Interviewer: The target is a DUF6301 family protein from Nocardia: MENQLRLSADYDGAVRIATLAAGFDWTWYIDKDLQRFCDAAGWTITGSTKRHDALRTDLRIQSRSAKVGFVKRMFDDIYLPVTDPGDESLPWEQRQTALINTFAAVGDRLIDALGPPTRHEPGEDKAEDEALLWDRHRVWIRLEFGWREICLRLASAQWQAIADAEEKYNAGHW

The starting minibinder is: SRSNRWGSLKGLSREEQLKIRHEQYAELIEEIIEGKRRGDPEAQAISDAELAELIAIYLFIVRVLALPDN

Structure prediction before any mutation:
Amino acid sequence: MENQLRLSADYDGAVRIATLAAGFDWTWYIDKDLQRFCDAAGWTITGSTKRHDALRTDLRIQSRSAKVGFVKRMFDDIYLPVTDPGDESLPWEQRQTALINTFAAVGDRLIDALGPPTRHEPGEDKAEDEALLWDRHRVWIRLEFGWREICLRLASAQWQAIADAEEKYNAGHW
Amino acid sequence: SRSNRWGSLKGLSREEQLKIRHEQYAELIEEIIEGKRRGDPEAQAISDAELAELIAIYLFIVRVLALPDN
Repeated sequence: MENQLRLSADYDGAVRIATLAAGFDWTWYIDKDLQRFCDAAGWTITGSTKRHDALRTDLRIQSRSAKVGFVKRMFDDIYLPVTDPGDESLPWEQRQTALINTFAAVGDRLIDALGPPTRHEPGEDKAEDEALLWDRHRVWIRLEFGWREICLRLASAQWQAIADAEEKYNAGHW
Repeated sequence: SRSNRWGSLKGLSREEQLKIRHEQYAELIEEIIEGKRRGDPEAQAISDAELAELIAIYLFIVRVLALPDN
């Protein structure tokens, strides 16, 4: 039996954080949420720049980091790799296959834990444009492709609405 | 106008992007409202619910830009 080519992933960690986020009481203000979420996740804030904070996570992967994007005192998302990056020594086709297979595998675990996604964004032009989205209390939980890894993105509903409206406008909708 | 599509703001900070979008949403909303008052068919095709959505986005951007720096 042939095993699928996959990236090394922390499936249990991804499920735990997604479940935590689904039940978290989000306000999306940095001073109210960020330390409180990190405390709940067992994470630490390791750096701060004008545009983002860096977090150290507990995920069992090589890169134990996450990134928080913000404007002023509000933040719009938390970006969390849940896999190791792809093996750059492999041909592109194999690297892409590993990403696709791993996205599906993490997705299956999240579906088992959270139920069916609220929205599925198909990868029409590129496989890497695919995303699974769960609409929860004041948060969208997104499973998506990063540059060389699979990631969770925890996004505020307000910022998701802005992204959706801009996509409609740029597609010529209004 | 409908012929103008918002270009990429890649490379700008999120705050710089919101400042630009603030003006762009304001212009779009004003254009729609004035078009509806004149009876323009393109403006009339935009539902009241769609206009309210754009206004809600605009007001959210205004609120964020009014917040103090982090």

Designer: All structures and binding effects here are computed estimates, with no experimental test behind them.

Interviewer: What happens with Ser13Ala/Glu15Arg/Tyr25Ile in the binder?

Designer: It scores far below the starting design, with no reliable pose. Ser13 and Tyr25 only graze the target, but Glu15 forms a salt bridge with target Lys72. Arginine would put like charges together, a plausible cause, though the swaps aren't separated.

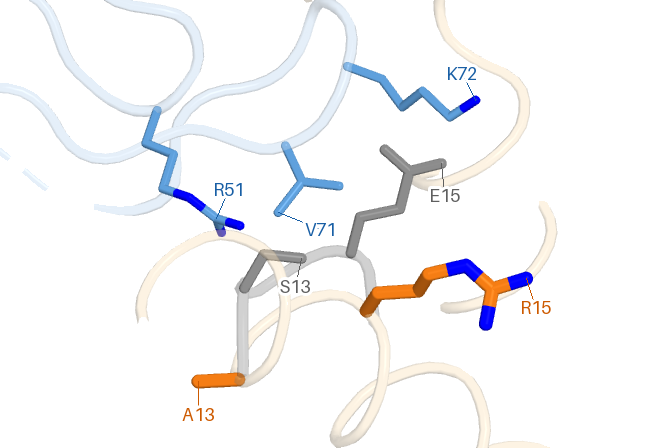
Glu15Arg and Ser13Ala on the earlier pose near target Arg51, Val71 and Lys72, with old side chains gray, new ones orange and target residues blue. Each close-up shows one of several predicted models, with close polar atoms joined by dashes; the text goes by what most predictions agree on, which may be fewer bonds.

Interviewer: And Lys10Glu?

Designer: It is predicted to bind more tightly and becomes the baseline. Neither side chain at this loop position holds a steady target contact, so contacts don't explain the gain.

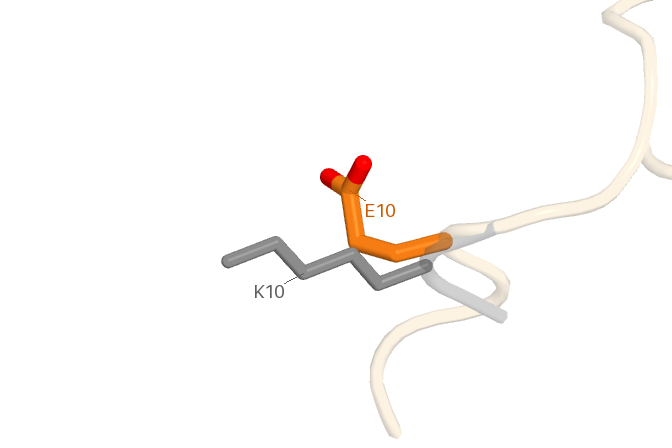
Lys10Glu, with no target residue close enough to draw.

Interviewer: How does Leu18Ile/Ile46Met fare?

Designer: It scores below the baseline. In helix 1, Ile18 keeps leucine's contact with target Trp159 but loses Val71. Met46 reaches target Tyr169 as well as Trp174, while binder Glu50 loses Trp174 and Trp6 loses a backbone hydrogen bond. Those losses may outweigh methionine's extra reach.

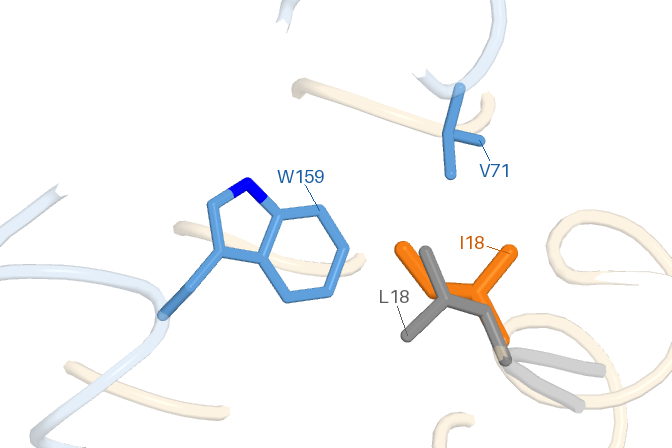
Leu18Ile beside target Val71 and Trp159.

Interviewer: What about Ile20Val/Val64Lys?

Designer: That pair is far superior by the score and becomes the baseline. Position 20 has no steady contact either way. In helix 3, Val64 lies against target Val71 and Met74; Lys64 keeps Val71 and adds a salt bridge to Asp76 and a hydrogen bond to Gln158. A greasy stem with a charged tip seems to suit this mixed patch, although the swaps come together and other contacts shift.

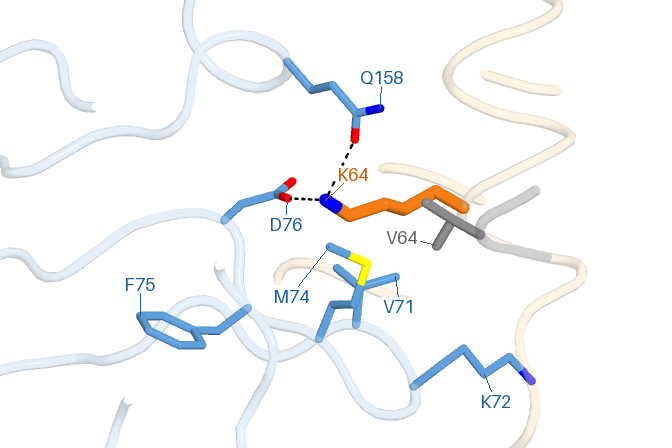
Val64Lys among target Val71, Met74, Asp76 and Gln158.

Interviewer: What does Arg5Val/Leu67Ala do?

Designer: It scores far below the baseline and has no dependable pose. Binder Arg5 rests on target Tyr169 and Asn170, hydrogen-bonding to both, while Leu67 covers target Lys72 and Met74. Shortening both side chains probably weakens two separate footholds.

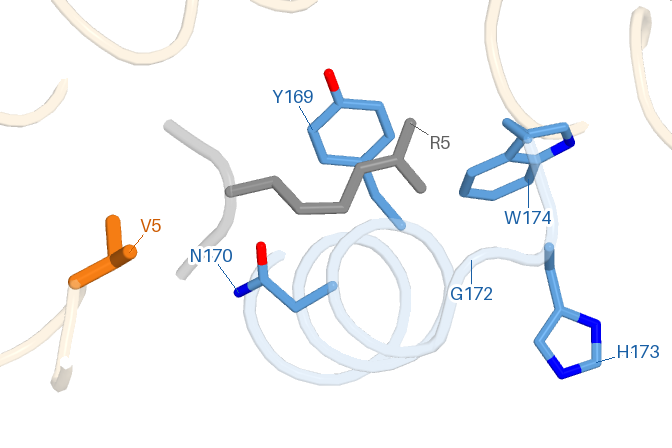
Arg5Val on the earlier pose near target Tyr169 and Asn170.

Interviewer: And Glu23Val alone?

Designer: It is far inferior by the score, with an uncertain pose. Glu23 has no steady target contact to lose. Valine is less comfortable in helices, so the cost might lie within helix 1 itself.

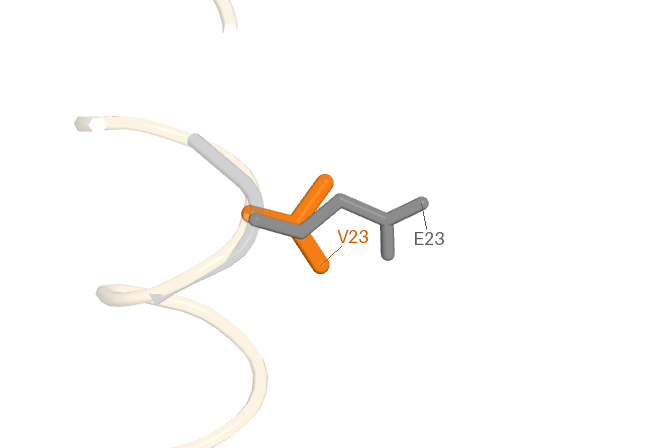
Glu23Val on the earlier pose, with no target residue in drawing range.

Interviewer: How about Arg2His/Tyr25Trp/Glu53Tyr?

Designer: This one is predicted to bind much more weakly. Position 2 makes no lasting contact, and Trp25 settles against target Ala165. Tyr53, however, only brushes Ala161, where glutamate has a salt bridge with target Lys168 and contact with Trp174. That loss may contribute, along with hydrogen bonds lost by binder Glu15.

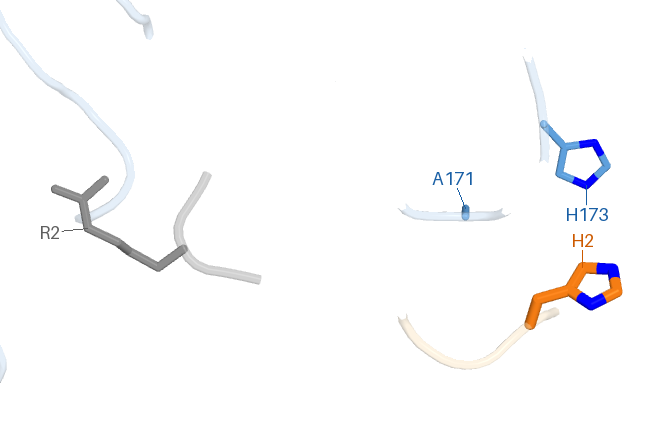
Arg2His, with the old binder laid onto the new pose, near target Ala171 and His173.

Interviewer: What comes of Arg5His/Arg14Leu/Tyr25Trp?

Designer: It scores far below the baseline, without a trustworthy pose. Besides altering Arg5 and Tyr25, it removes Arg14, which lies against target Gly69, Val71 and Trp159 and pairs with Asp76. Leucine cannot supply that salt bridge, though any of the swaps could matter.

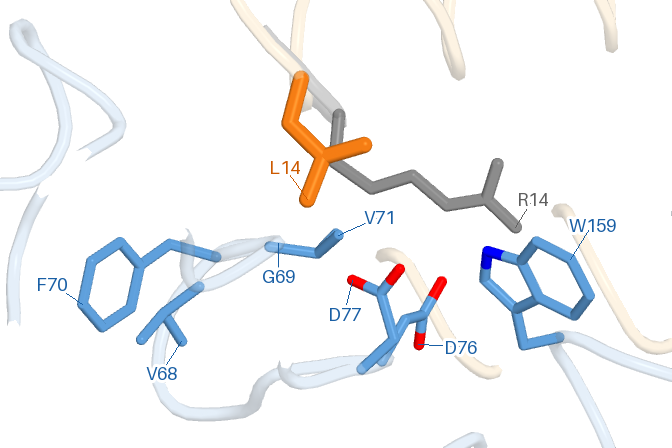
Arg14Leu on the earlier pose near target Gly69, Val71, Asp76 and Trp159.

Interviewer: And Ile46Leu/Leu54Tyr?

Designer: By the score it is far inferior, and no convincing pose emerges. Both original residues, one in a loop and one in helix 3, press against target Trp174. Different branching and a bulky ring may spoil the fit around that tryptophan.

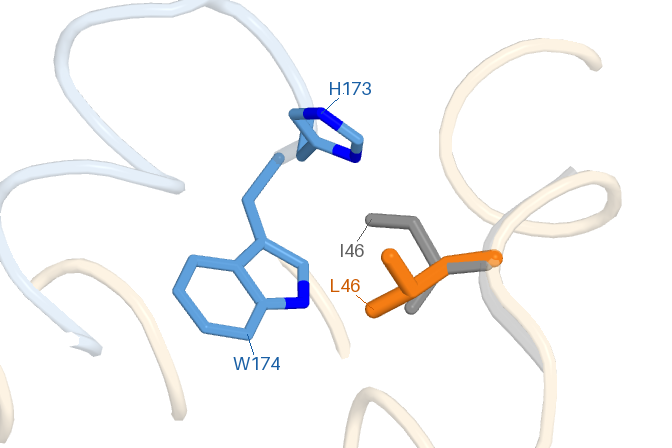
Ile46Leu on the earlier pose near target His173 and Trp174.

Interviewer: What about Arg5Leu/Arg21Val?

Designer: It also scores far below the baseline, with the pose unresolved. Arg21 reaches from helix 1 to form a salt bridge with target Glu166. Valine lacks the length and charge for that, and Leu5 has no polar tip for Tyr169's backbone; either could hurt.

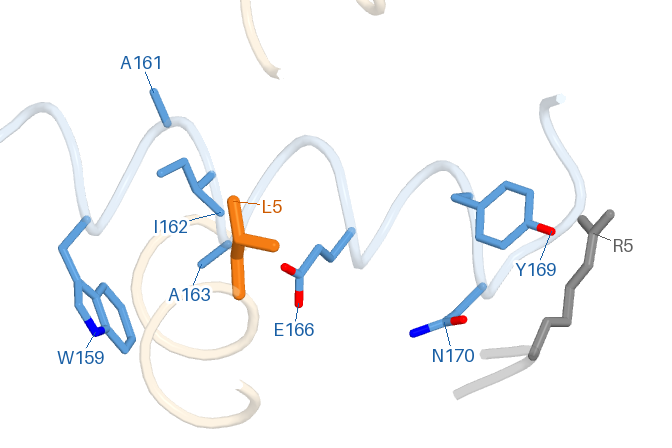
Arg5Leu on the earlier pose near target Glu166, Tyr169 and Asn170.

Interviewer: How does Arg5Met/Leu12Met/Leu65Lys do?

Designer: It is far inferior by the score, again lacking a reliable pose. Leu12 has no steady target contact, and Leu65 just skims target Val71 and Lys72, where another lysine might be repelled. Arg5 is a recurring suspect, but always changes in company.

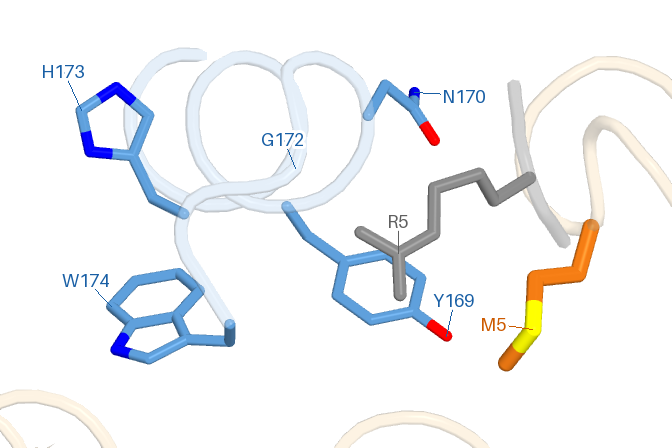
Arg5Met on the earlier pose near target Tyr169 and Asn170.

Interviewer: And Pro68Asp?

Designer: It is predicted to bind more weakly. This loop position keeps its backbone hydrogen bond with target Arg73 but loses the proline ring's packing, and aspartate forms no salt bridge in return. An extra negative charge beside binder Asp69 may be unfavorable.

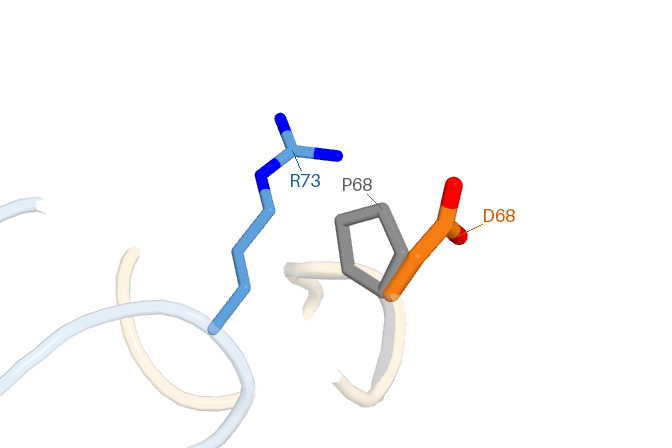
Pro68Asp beside target Arg73.

Interviewer: What does Asn4Asp change?

Designer: It scores far below the baseline. Asn4 lightly touches target Glu166 and Asn170, whereas Asp4 holds no steady contact, and binder Arg14 loses target Trp159. Repulsion from Glu166 could be involved, but so slight a contact hardly explains so large a drop.

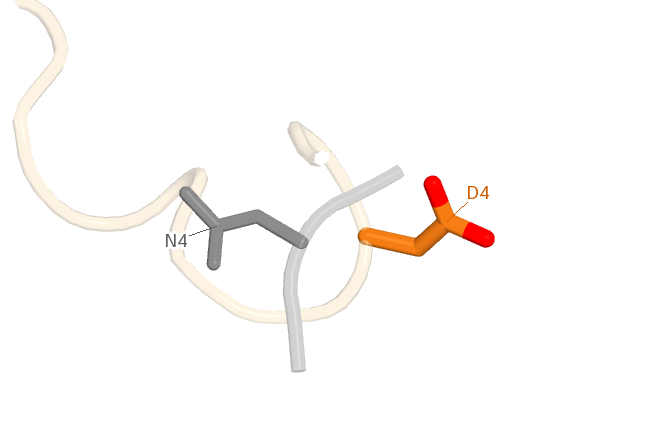
Asn4Asp, with the old binder laid onto the new pose and no target residue in range.

Interviewer: What about His22Lys/Gln24Arg/Tyr25Phe?

Designer: It is predicted to bind much more tightly and becomes the baseline. Positions 22 and 24 make no steady target contact before or after. Phe25 sits against target Ile162, Ala165 and Glu166, which tyrosine only grazes, so dropping the hydroxyl may let the ring seat better, though no variant isolates that. Binder Arg14 also gains a salt bridge to target Asp77, while Arg5 loses its hydrogen bond to Tyr169.

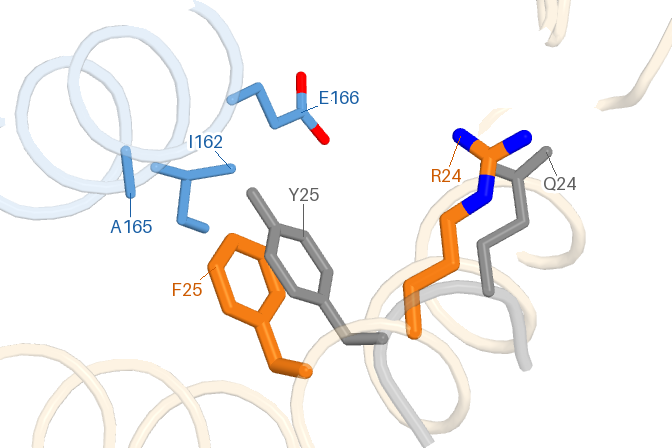
Tyr25Phe and Gln24Arg, with target Ile162, Ala165 and Glu166.

Interviewer: How does Arg21Trp/Asn70Arg turn out?

Designer: It scores far below the new baseline, and the pose changes. Arg21's salt bridge with target Glu166 disappears, as does Asn70's packing against target Ile30 and Arg73. Neither replacement finds a steady contact. Tryptophan lacks the charge, and Arg70 may be repelled by Arg73.

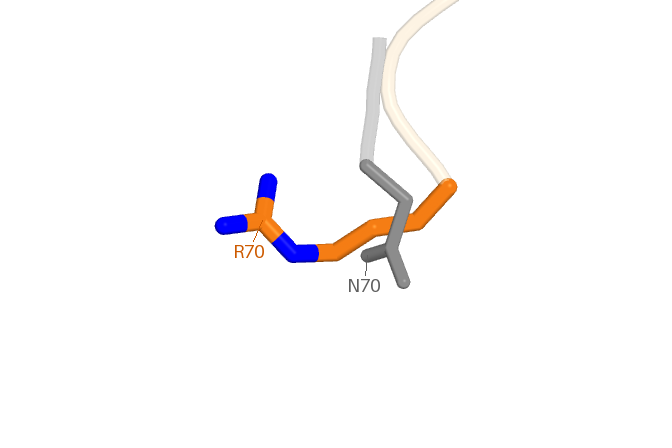
Asn70Arg, with the old binder laid onto the new pose and no target residue in range.

Interviewer: And Glu50His?

Designer: It scores about level with the baseline, which stays. In helix 3, glutamate's hydrogen bond to target His173 gives way to glancing contact with Lys168 and Tyr169. That bond appears dispensable.

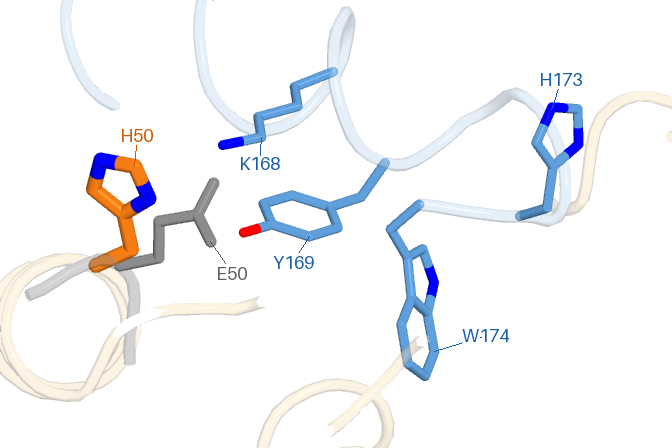
Glu50His near target Lys168, Tyr169, His173 and Trp174.

Interviewer: What about Pro68Ser?

Designer: The score is essentially unchanged, so the baseline stands. Like aspartate, serine keeps the backbone hydrogen bond to target Arg73 and loses the packing. This suggests the ring is optional and aspartate's charge is the problem, although the baselines differ.

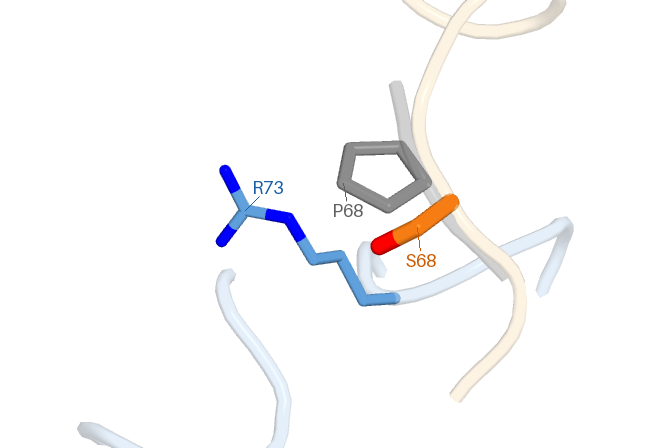
Pro68Ser beside target Arg73.

Interviewer: And Arg5Gln/Glu15Ile/Phe60Asp?

Designer: It is predicted to bind much more weakly, in a different pose. Position 5 loses target Tyr169, position 15 loses Val71 and the Lys72 salt bridge, and position 60 loses Met74 and Gln158. Putting a charge where phenylalanine covers methionine is probably costly, but the blame can't be divided.

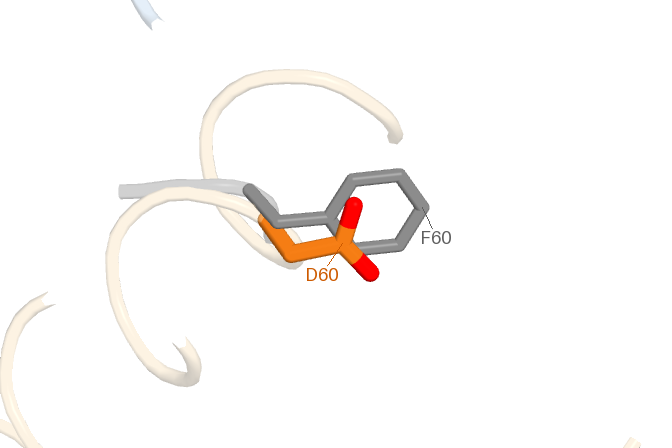
Phe60Asp, with the old binder laid onto the new pose and no target residue in range.

Interviewer: Which design is best overall?

Designer: The one carrying Lys10Glu/Ile20Val/His22Lys/Gln24Arg/Tyr25Phe/Val64Lys, which scores far above the start and has a confidently predicted interface: SRSNRWGSLEGLSREEQLKVRKERFAELIEEIIEGKRRGDPEAQAISDAELAELIAIYLFIVRKLALPDN

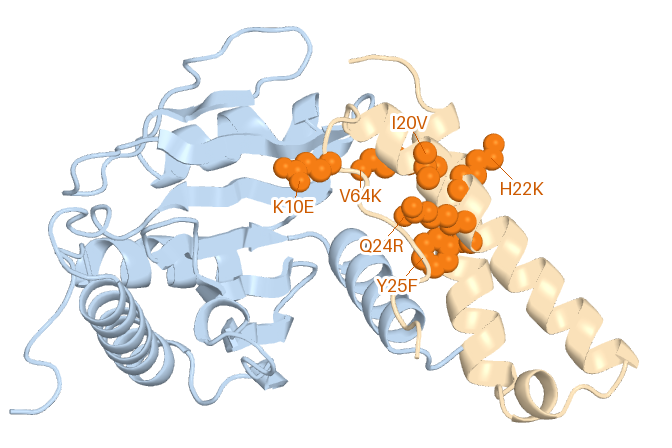
The final complex, with the target pale blue, the binder pale orange and changed side chains as orange spheres.

Interviewer: So what does this target want from a binder?

Designer: The predictions favor nonpolar side chains along the target's C-terminal helix and tail: binder Phe25, Ile57 and Ile61 against Ile162, Trp6 and Leu28 against Tyr169, and Leu28, Ile46 and Leu54 around Trp174. On the target's strands, binder Leu18 covers Val71, while Phe60 and Leu67 cover Met74.

They also favor matched charges: binder Arg14 and Lys64 at target Asp76, Arg21 at Glu166, and Glu15 and Asp69 at Lys72. Arg5 seems worth keeping beside target Tyr169, though much of this evidence comes from combined swaps. Binder position 50 tolerates histidine and 68 tolerates serine. The predictions argue against removing those salt bridges, reshaping the packing around Trp174, and placing aspartate at binder positions 4 or 68 or valine at 23.